Target: acyl-ACP thioesterase, MPKRDEGALAQRATYKAFHMVSTRWADNDQYGHINNAKFYEFVDSAVNAHLLIANALTESIGLVVDSGCRYTSSLKFPDVIEVGIKVDAIGTSSVTYGFAVFKRSVDVPAAIGHFVHVYVDAETRRPKPLPARLRSVVENLRAG

Starting nanobody, numbered sequentially along the chain: EVQLVESGGGLVQAGGSLRLSCVASGIILDGRFTAWYRQPPGNERDWVATILFNLTNYADSVKGRFTVSRDNAKNTLYLQMNSLEPEDTATYYCWDKRTLIWGQGTLVTVSS

The two are predicted to dock like this:
Amino acid sequence: MPKRDEGALAQRATYKAFHMVSTRWADNDQYGHINNAKFYEFVDSAVNAHLLIANALTESIGLVVDSGCRYTSSLKFPDVIEVGIKVDAIGTSSVTYGFAVFKRSVDVPAAIGHFVHVYVDAETRRPKPLPARLRSVVENLRAG
Amino acid sequence: EVQLVESGGGLVQAGGSLRLSCVASGIILDGRFTAWYRQPPGNERDWVATILFNLTNYADSVKGRFTVSRDNAKNTLYLQMNSLEPEDTATYYCWDKRTLIWGQGTLVTVSS
């Protein structure tokens, strides 16, 4: 996880968009808590939902090539999760997203991290330059 | 072993309808980013429709005529195709983003 001002990263105001993700009973491990690997799934889903709503995934699809996450509290079914997202960097074919995972109505995040997506052709899996619509949408998520 | 198996393709007259099915095994489709693609004869594979949770999106060429849906109890993805045109002739594939797995495809032929 890159070193940044972590106090700011814990604040909801740092993030440019929020998406709710419902947990499922099957997301709990045998101890009644959501497995840490599921946090990446929630964040990937939130990013993809944002882009799908914005009609930005018609020509390419984002594959995760790097990620990092710090967990500060546990979550469990049936928690309702809010995923805050922002964009930290935009490359030719890649986007670095910053995220925080919040339990609804709780201002302290359960997880903070980042994802790097490389945008590819779904059939060939080869990277391609960000289509104009996708670039526009991710530019609107840039953190200030 | 993860598998996606399409069915429901066939020959249909222009203006007709078909419903394609994609039965998944080895994964649970609920909550997954999944999609339909099609490959017209002699052409590249083109995106048709996507579903994630309750969100759907469609290629312009099929919007208003095709509907993607999911039945979680049957672990099955559907593509309802109405008002079919000869240019809809293609092999139709379902796809799961997380595993990157394609189905084997089902051929749809639309005659004029």

All structures and outcomes below were computed, and none has been confirmed by experiment.

## Variant 1: D30Y, L52T, R98G

The D30Y/L52T/R98G variant's predicted affinity sank far below that of its parent, the starting design. In the parent, CDR1 Asp30 made a backbone hydrogen bond to target Arg24, CDR2 Leu52 lay against target Asn48 and Ala49, and CDR3 Arg98 formed a salt bridge with target Glu41. The variant could not be placed reliably on the target. Glycine cannot keep the salt bridge and threonine offers less nonpolar surface than leucine, but no single edit could be blamed.

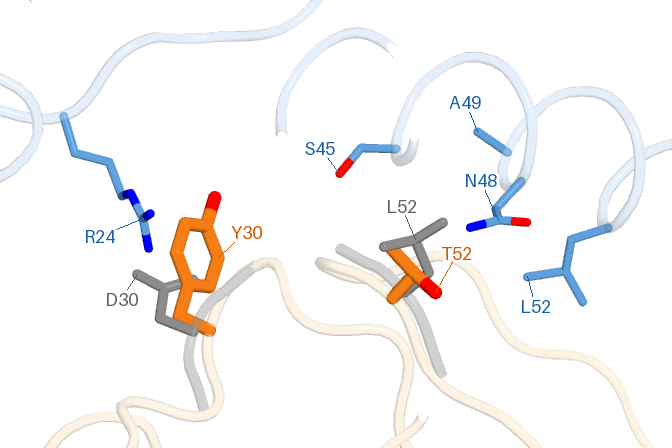
L52T and D30Y overlaid on the parent's pose near target Arg24, Asn48 and Ala49, with old side chains gray, new ones orange and target residues blue. Dashes in these pictures mark polar contacts in a single prediction; the description keeps to bonds found in a majority of the models.

## Variant 2: L55R

Against the parent, the L55R variant lost heavily on predicted affinity. Leu55, in CDR2, had covered Ala49 and Ile53 on a target helix, and with arginine the binding pose became uncertain. This nonpolar patch probably had no way to compensate a long, charged side chain.

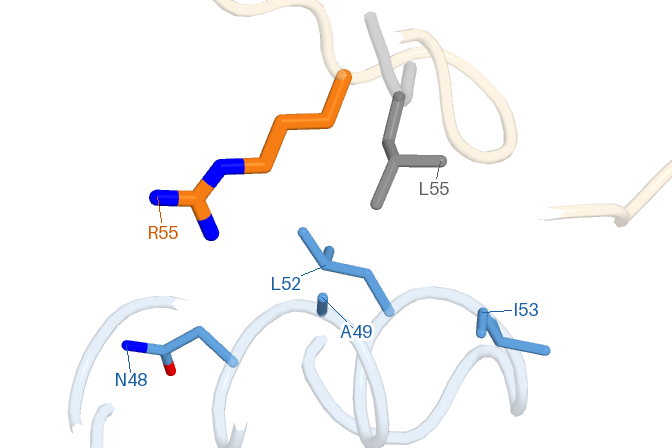
L55R beside target Ala49, Leu52 and Ile53.

## Variant 3: F33Q, W95F, K97R

The prediction flagged F33Q/W95F/K97R as probably tighter than the parent. In CDR1, Phe33 had rested against target Asn48, Leu57 and Ile61, whereas Gln33 only grazed Asn48 and Leu57. In CDR3, Phe95 kept the tryptophan's contacts with target Ile61 and Ala122. Arg97 retained the lysine's salt bridge to target Asp44 and its hydrogen bond to the target Gly62 backbone, but no longer leaned on Ile61. Framework Trp47 gained contact with target Glu59.

Arginine's guanidinium group may have bridged Asp44 and Gly62 more readily, although the contacts did not clearly explain the gain. All three edits were carried into the new parent.

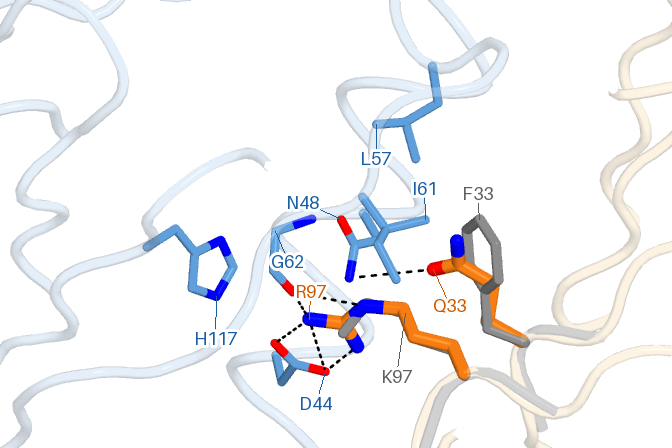
K97R and F33Q among target Asp44, Asn48, Leu57, Ile61 and Gly62.

## Variant 4: L100W

The L100W variant's predicted affinity stayed about level with the parent's. CDR3 Leu100 had touched target Leu63 and Arg125, with a backbone hydrogen bond to the latter. Trp100 spread further, onto target Ile61, Val120 and Ala122, and hydrogen-bonded to the Ala122 backbone instead. Binder Arg97 also came into contact with Ile61. The site evidently had room for an indole, but the wider footprint brought no clear benefit, and Leu100 was retained.

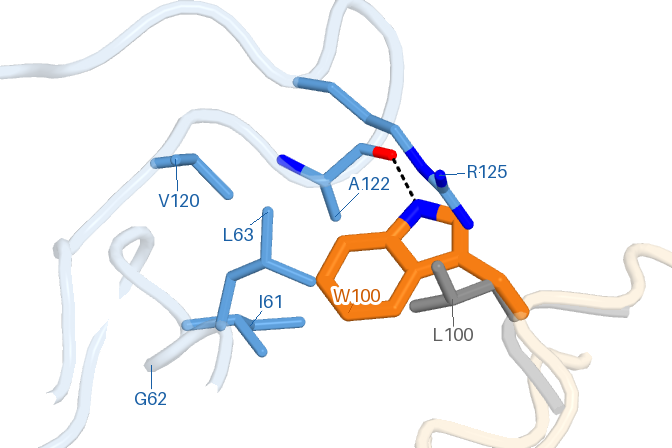
L100W with target Ile61, Leu63, Val120, Ala122 and Arg125.

## Variant 5: R97K

Against the parent, the R97K variant lost by a wide margin on predicted affinity. Binder Arg97 had linked target Asp44 to the backbone of Gly62, and restoring lysine left no dependable pose, so positive charge alone seemed insufficient. Lysine had made both interactions in the starting design, however, alongside Phe33 and Trp95. The need for arginine, with its longer reach and additional hydrogen-bond donors, may therefore have depended on having smaller residues at those positions.

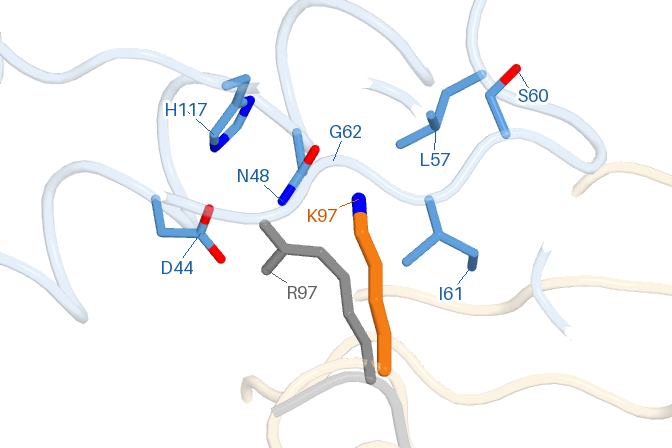
R97K near target Asp44, Ile61 and Gly62.

## Variant 6: F95L

The prediction flagged F95L as probably much looser than the parent. Binder Phe95 had spanned target Ile61, on a strand, and Ala122, in a loop, and the leucine variant found no well-defined position. Since both tryptophan and phenylalanine had made these contacts, the site appeared to need a broad aromatic face as well as hydrophobicity.

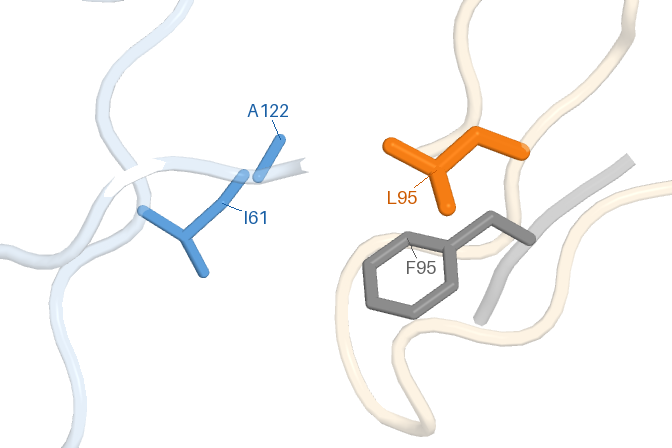
F95L beside target Ile61 and Ala122.

## Variant 7: D30E, F95W, R97A

The D30E/F95W/R97A variant's predicted affinity fell far below the parent's, and its pose was unresolved. In this parent, binder Asp30 formed a salt bridge with target Arg24. Glutamate preserved that charge, and Trp95 had already been accommodated in the starting design. Ala97, which could reach neither target Asp44 nor Gly62, was thus the likeliest cause, though it was not tested alone.

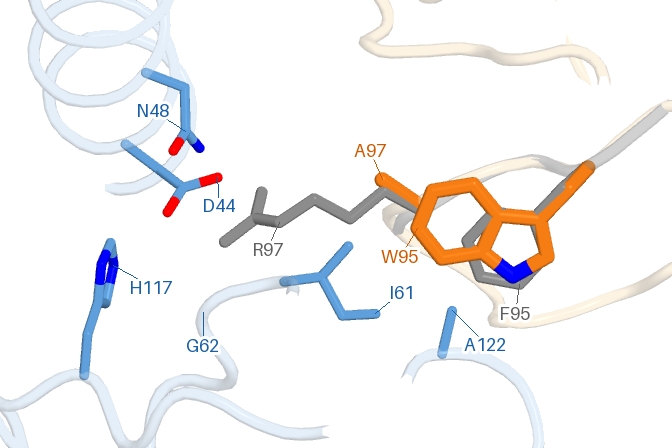
R97A and F95W overlaid on the parent's pose near target Asp44, Ile61, Gly62 and Ala122.

## Variant 8: L55R, F95E, R97E

Against the parent, the L55R/F95E/R97E variant lost badly on predicted affinity. No credible complex emerged. In the parent's pose, binder Arg55 and Glu95 would have brought charges to largely nonpolar patches, target Ala49/Ile53 and Ile61/Ala122 respectively, while Glu97 would have faced the like-charged target Asp44. Any of these could have sufficed, as L55R already had in the starting design.

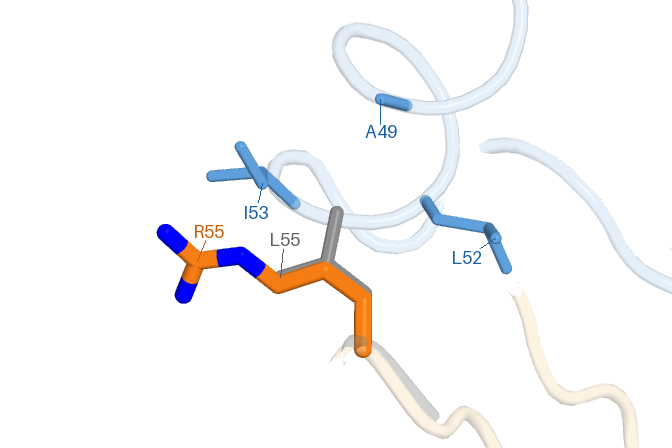
L55R overlaid on the parent's pose beside target Ala49, Leu52 and Ile53.

## Variant 9: D30W, R97L

The prediction flagged D30W/R97L as probably far looser than the parent. The edits replaced the binder's charged partners for target Arg24 and Asp44 with hydrophobic residues, and the placement became unreliable. Added nonpolar surface apparently could not substitute for the salt bridges, although the cost of each edit was unknown.

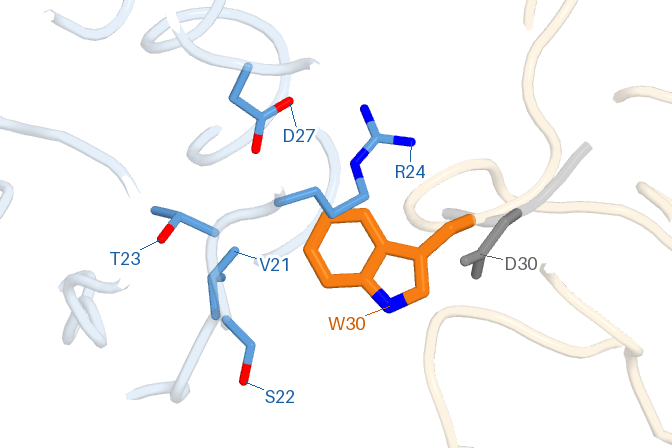
D30W near target Ser22, Thr23, Arg24 and Asp27.

## Variant 10: N57R, R97F

The N57R/R97F variant's predicted affinity dropped far below the parent's. CDR2 Asn57 had sat against target Asn55 and hydrogen-bonded to the backbone of target Leu57. The variant's pose was too uncertain to show whether arginine could do likewise. Phe97 could not supply the polar interactions with target Asp44 and Gly62, which might alone have explained the loss.

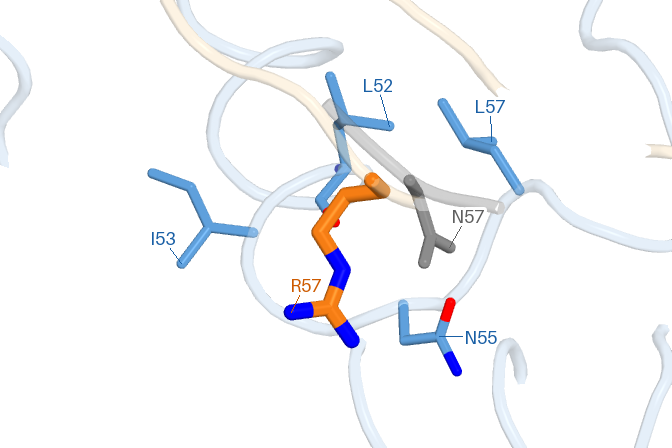
N57R near target Leu52, Asn55 and Leu57.

## Variant 11: Q33M, L55Y, R97T

Against the parent, the Q33M/L55Y/R97T variant lost substantially on predicted affinity, with no settled pose. Met33 replaced a glutamine that only brushed the target, and Tyr55 put a bulkier ring where leucine had met target Ala49 and Ile53. Neither could be judged separately from Thr97, which was uncharged and probably too short to link target Asp44 and Gly62.

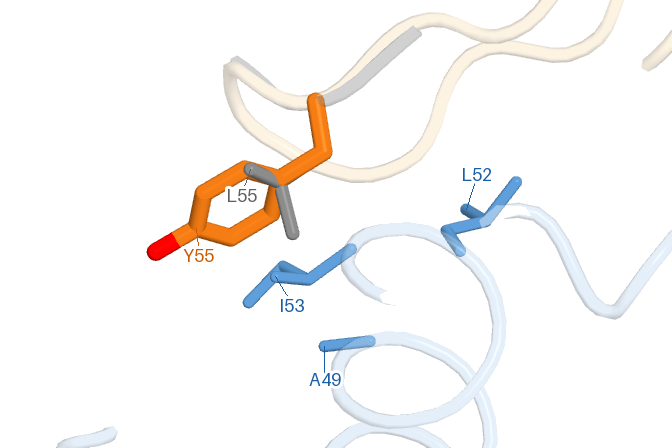
L55Y overlaid on the parent's pose beside target Ala49, Leu52 and Ile53.

## Variant 12: Q33L, N57I, F95L

The prediction flagged Q33L/N57I/F95L as probably much weaker than the parent. Its orientation on the target was again uncertain. Binder Leu33 and Ile57 exchanged amides for hydrocarbon, leaving position 57 without a side chain able to hydrogen-bond to the target backbone. Because F95L alone had caused a large loss, this variant said little about the other edits.

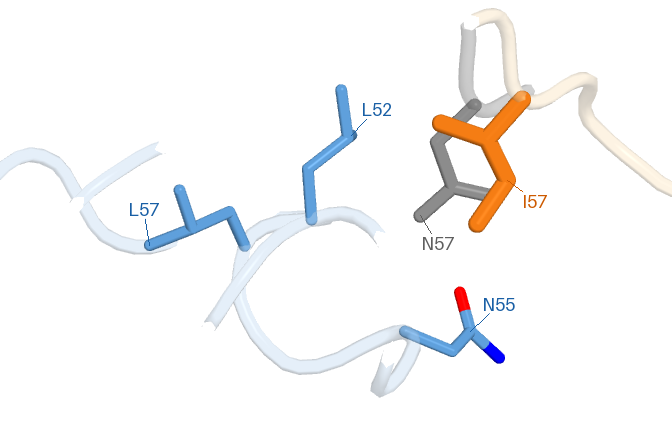
N57I near target Leu52, Asn55 and Leu57.

## Variant 13: D30R, L52F, F95D

The D30R/L52F/F95D variant's predicted affinity sank far below the parent's, and no trustworthy pose was obtained. Binder Arg30 would have faced target Arg24 with a like charge, Phe52 may have crowded the target helix at Asn48 and Ala49, and Asp95 replaced the ring over target Ile61 and Ala122 with a small carboxylate. These possible causes could not be separated.

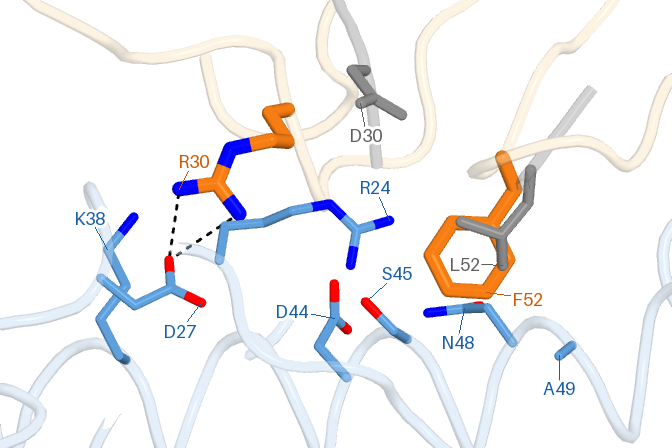
L52F and D30R near target Arg24, Asp27, Ser45, Asn48 and Ala49.

## Variant 14: F53L

Against the parent, the F53L variant won on predicted affinity. CDR2 Phe53 had pressed against target Ser45, which Leu53 scarcely reached. Elsewhere, binder Asn57 regained a hydrogen bond to the target Leu52 backbone seen in the starting design, and binder Trp47 lost contact with target Glu59. A small polar serine offers little to a phenyl ring, and the smaller leucine may have let CDR2 settle better along the helix. F53L was carried forward.

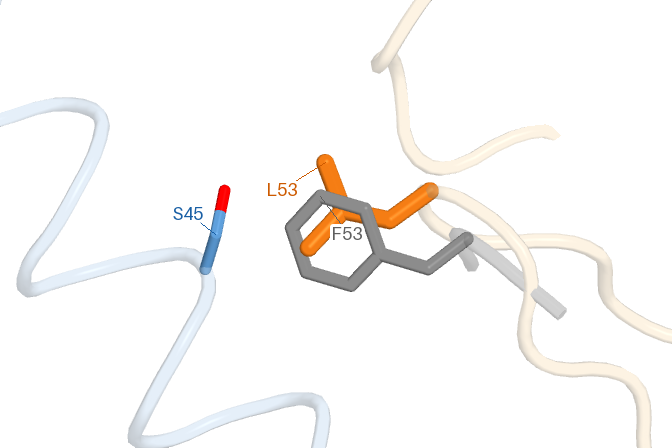
F53L beside target Ser45.

## Variant 15: L55I, N57Q

The prediction flagged L55I/N57Q as probably tighter than the parent. Binder Ile55 kept the leucine's contacts with target Ala49 and Ile53 and added target Leu52. Binder Gln57 preserved the asparagine's contact and backbone hydrogen bond with target Leu52 while also reaching target Asn55. Both edits conserved the chemistry and altered the shape, plausibly improving the fit around the end of the helix. Their shares of the gain were unknown, and both entered the new parent.

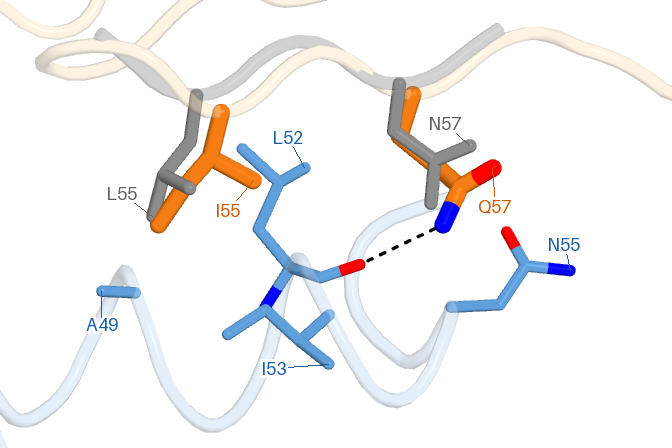
N57Q and L55I with target Ala49, Leu52, Ile53 and Asn55.

## Variant 16: G31R, R97K

The G31R/R97K variant's predicted affinity fell far below the parent's. CDR1 Gly31 had only skimmed target Arg24 and Ser45. Arg31 formed salt bridges with target Asp27 and Glu41, hydrogen-bonded to Ser22 and Ser45, and lay against Phe42, but also approached the positively charged Arg24 and Lys38. Binder Lys97 touched target Ile61 without engaging Asp44 or Gly62.

The pose shifted. Binder Asp30 lost its backbone hydrogen bond to Arg24, Gln33 left target Asn48, and Tyr37 left target Ala122. The new contacts apparently did not offset these losses. R97K alone had already been costly, so the effect of G31R remained open.

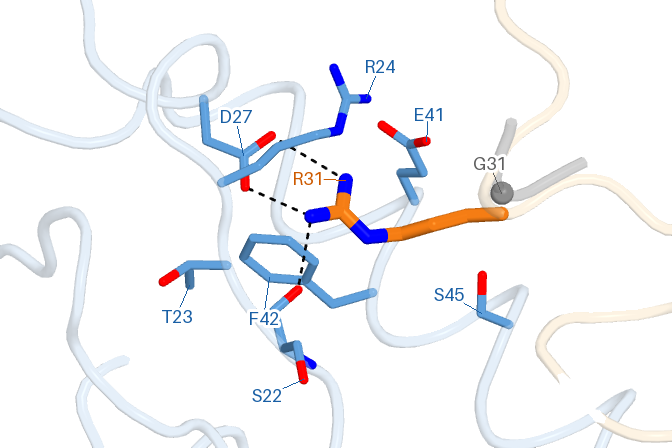
G31R among target Ser22, Arg24, Asp27, Glu41, Phe42 and Ser45.

## Variant 17: F95T

Against the parent, the F95T variant lost heavily on predicted affinity and could not be positioned with confidence. Threonine, small and partly polar, presumably left the surface between target Ile61 and Ala122 uncovered. Together with F95L, this supported a need for an aromatic ring at binder position 95.

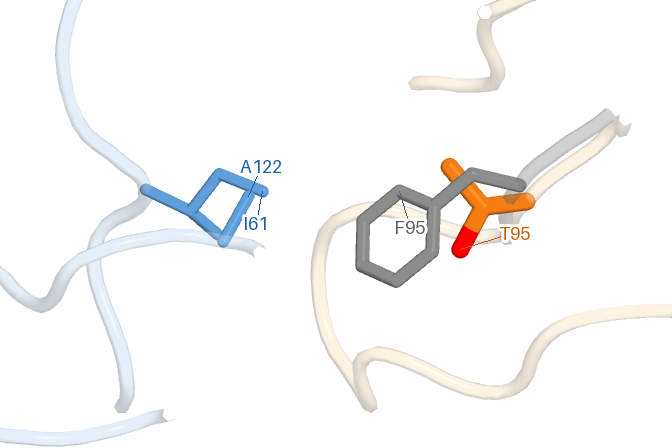
F95T beside target Ile61 and Ala122.

## Final design and target preferences

The best design was variant 15, which carried F33Q, F53L, L55I, N57Q, W95F and K97R. It had a confidently modelled interface and was predicted to bind far better than the starting design.

Final sequence: EVQLVESGGGLVQAGGSLRLSCVASGIILDGRQTAWYRQPPGNERDWVATILLNITQYADSVKGRFTVSRDNAKNTLYLQMNSLEPEDTATYYCFDRRTLIWGQGTLVTVSS

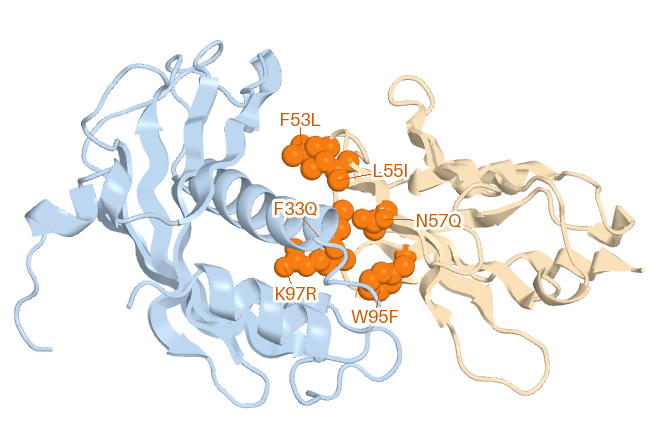
The final complex, with the target pale blue, the binder pale orange and side chains that differ from the start as orange spheres.

The predictions favored a CDR3 with an aromatic residue at position 95, covering target Ile61 and Ala122, and arginine at 97, joining target Asp44 to the Gly62 backbone. Once Gln33 and Phe95 were present, every variant that replaced Arg97 fared far worse, even with lysine. Position 100 accepted leucine or tryptophan about equally.

Along the target helix from Ala49 to Ile53, they favored a branched aliphatic residue at binder position 55 and an amide at 57 that could bond to the target backbone, with isoleucine and glutamine the better pair. Leucine was preferred to phenylalanine at binder position 53.

The best design also kept binder Asp30 and Arg98 paired with target Arg24 and Glu41, and binder Leu52 against target Asn48 and Ala49, although none was varied alone. Untested framework contacts completed the interface: binder Tyr37, Arg45 and Trp102 met the target's Ala122–Glu123 loop, and Trp47 met target Thr58.

The predictions argued most directly against arginine at binder position 55, smaller nonaromatic residues at 95 and loss of the guanidinium at 97. They gave no consistent reward for bulk or extra contacts, and favored keeping the link between target Asp44 and Gly62 while refining the fit of CDR2.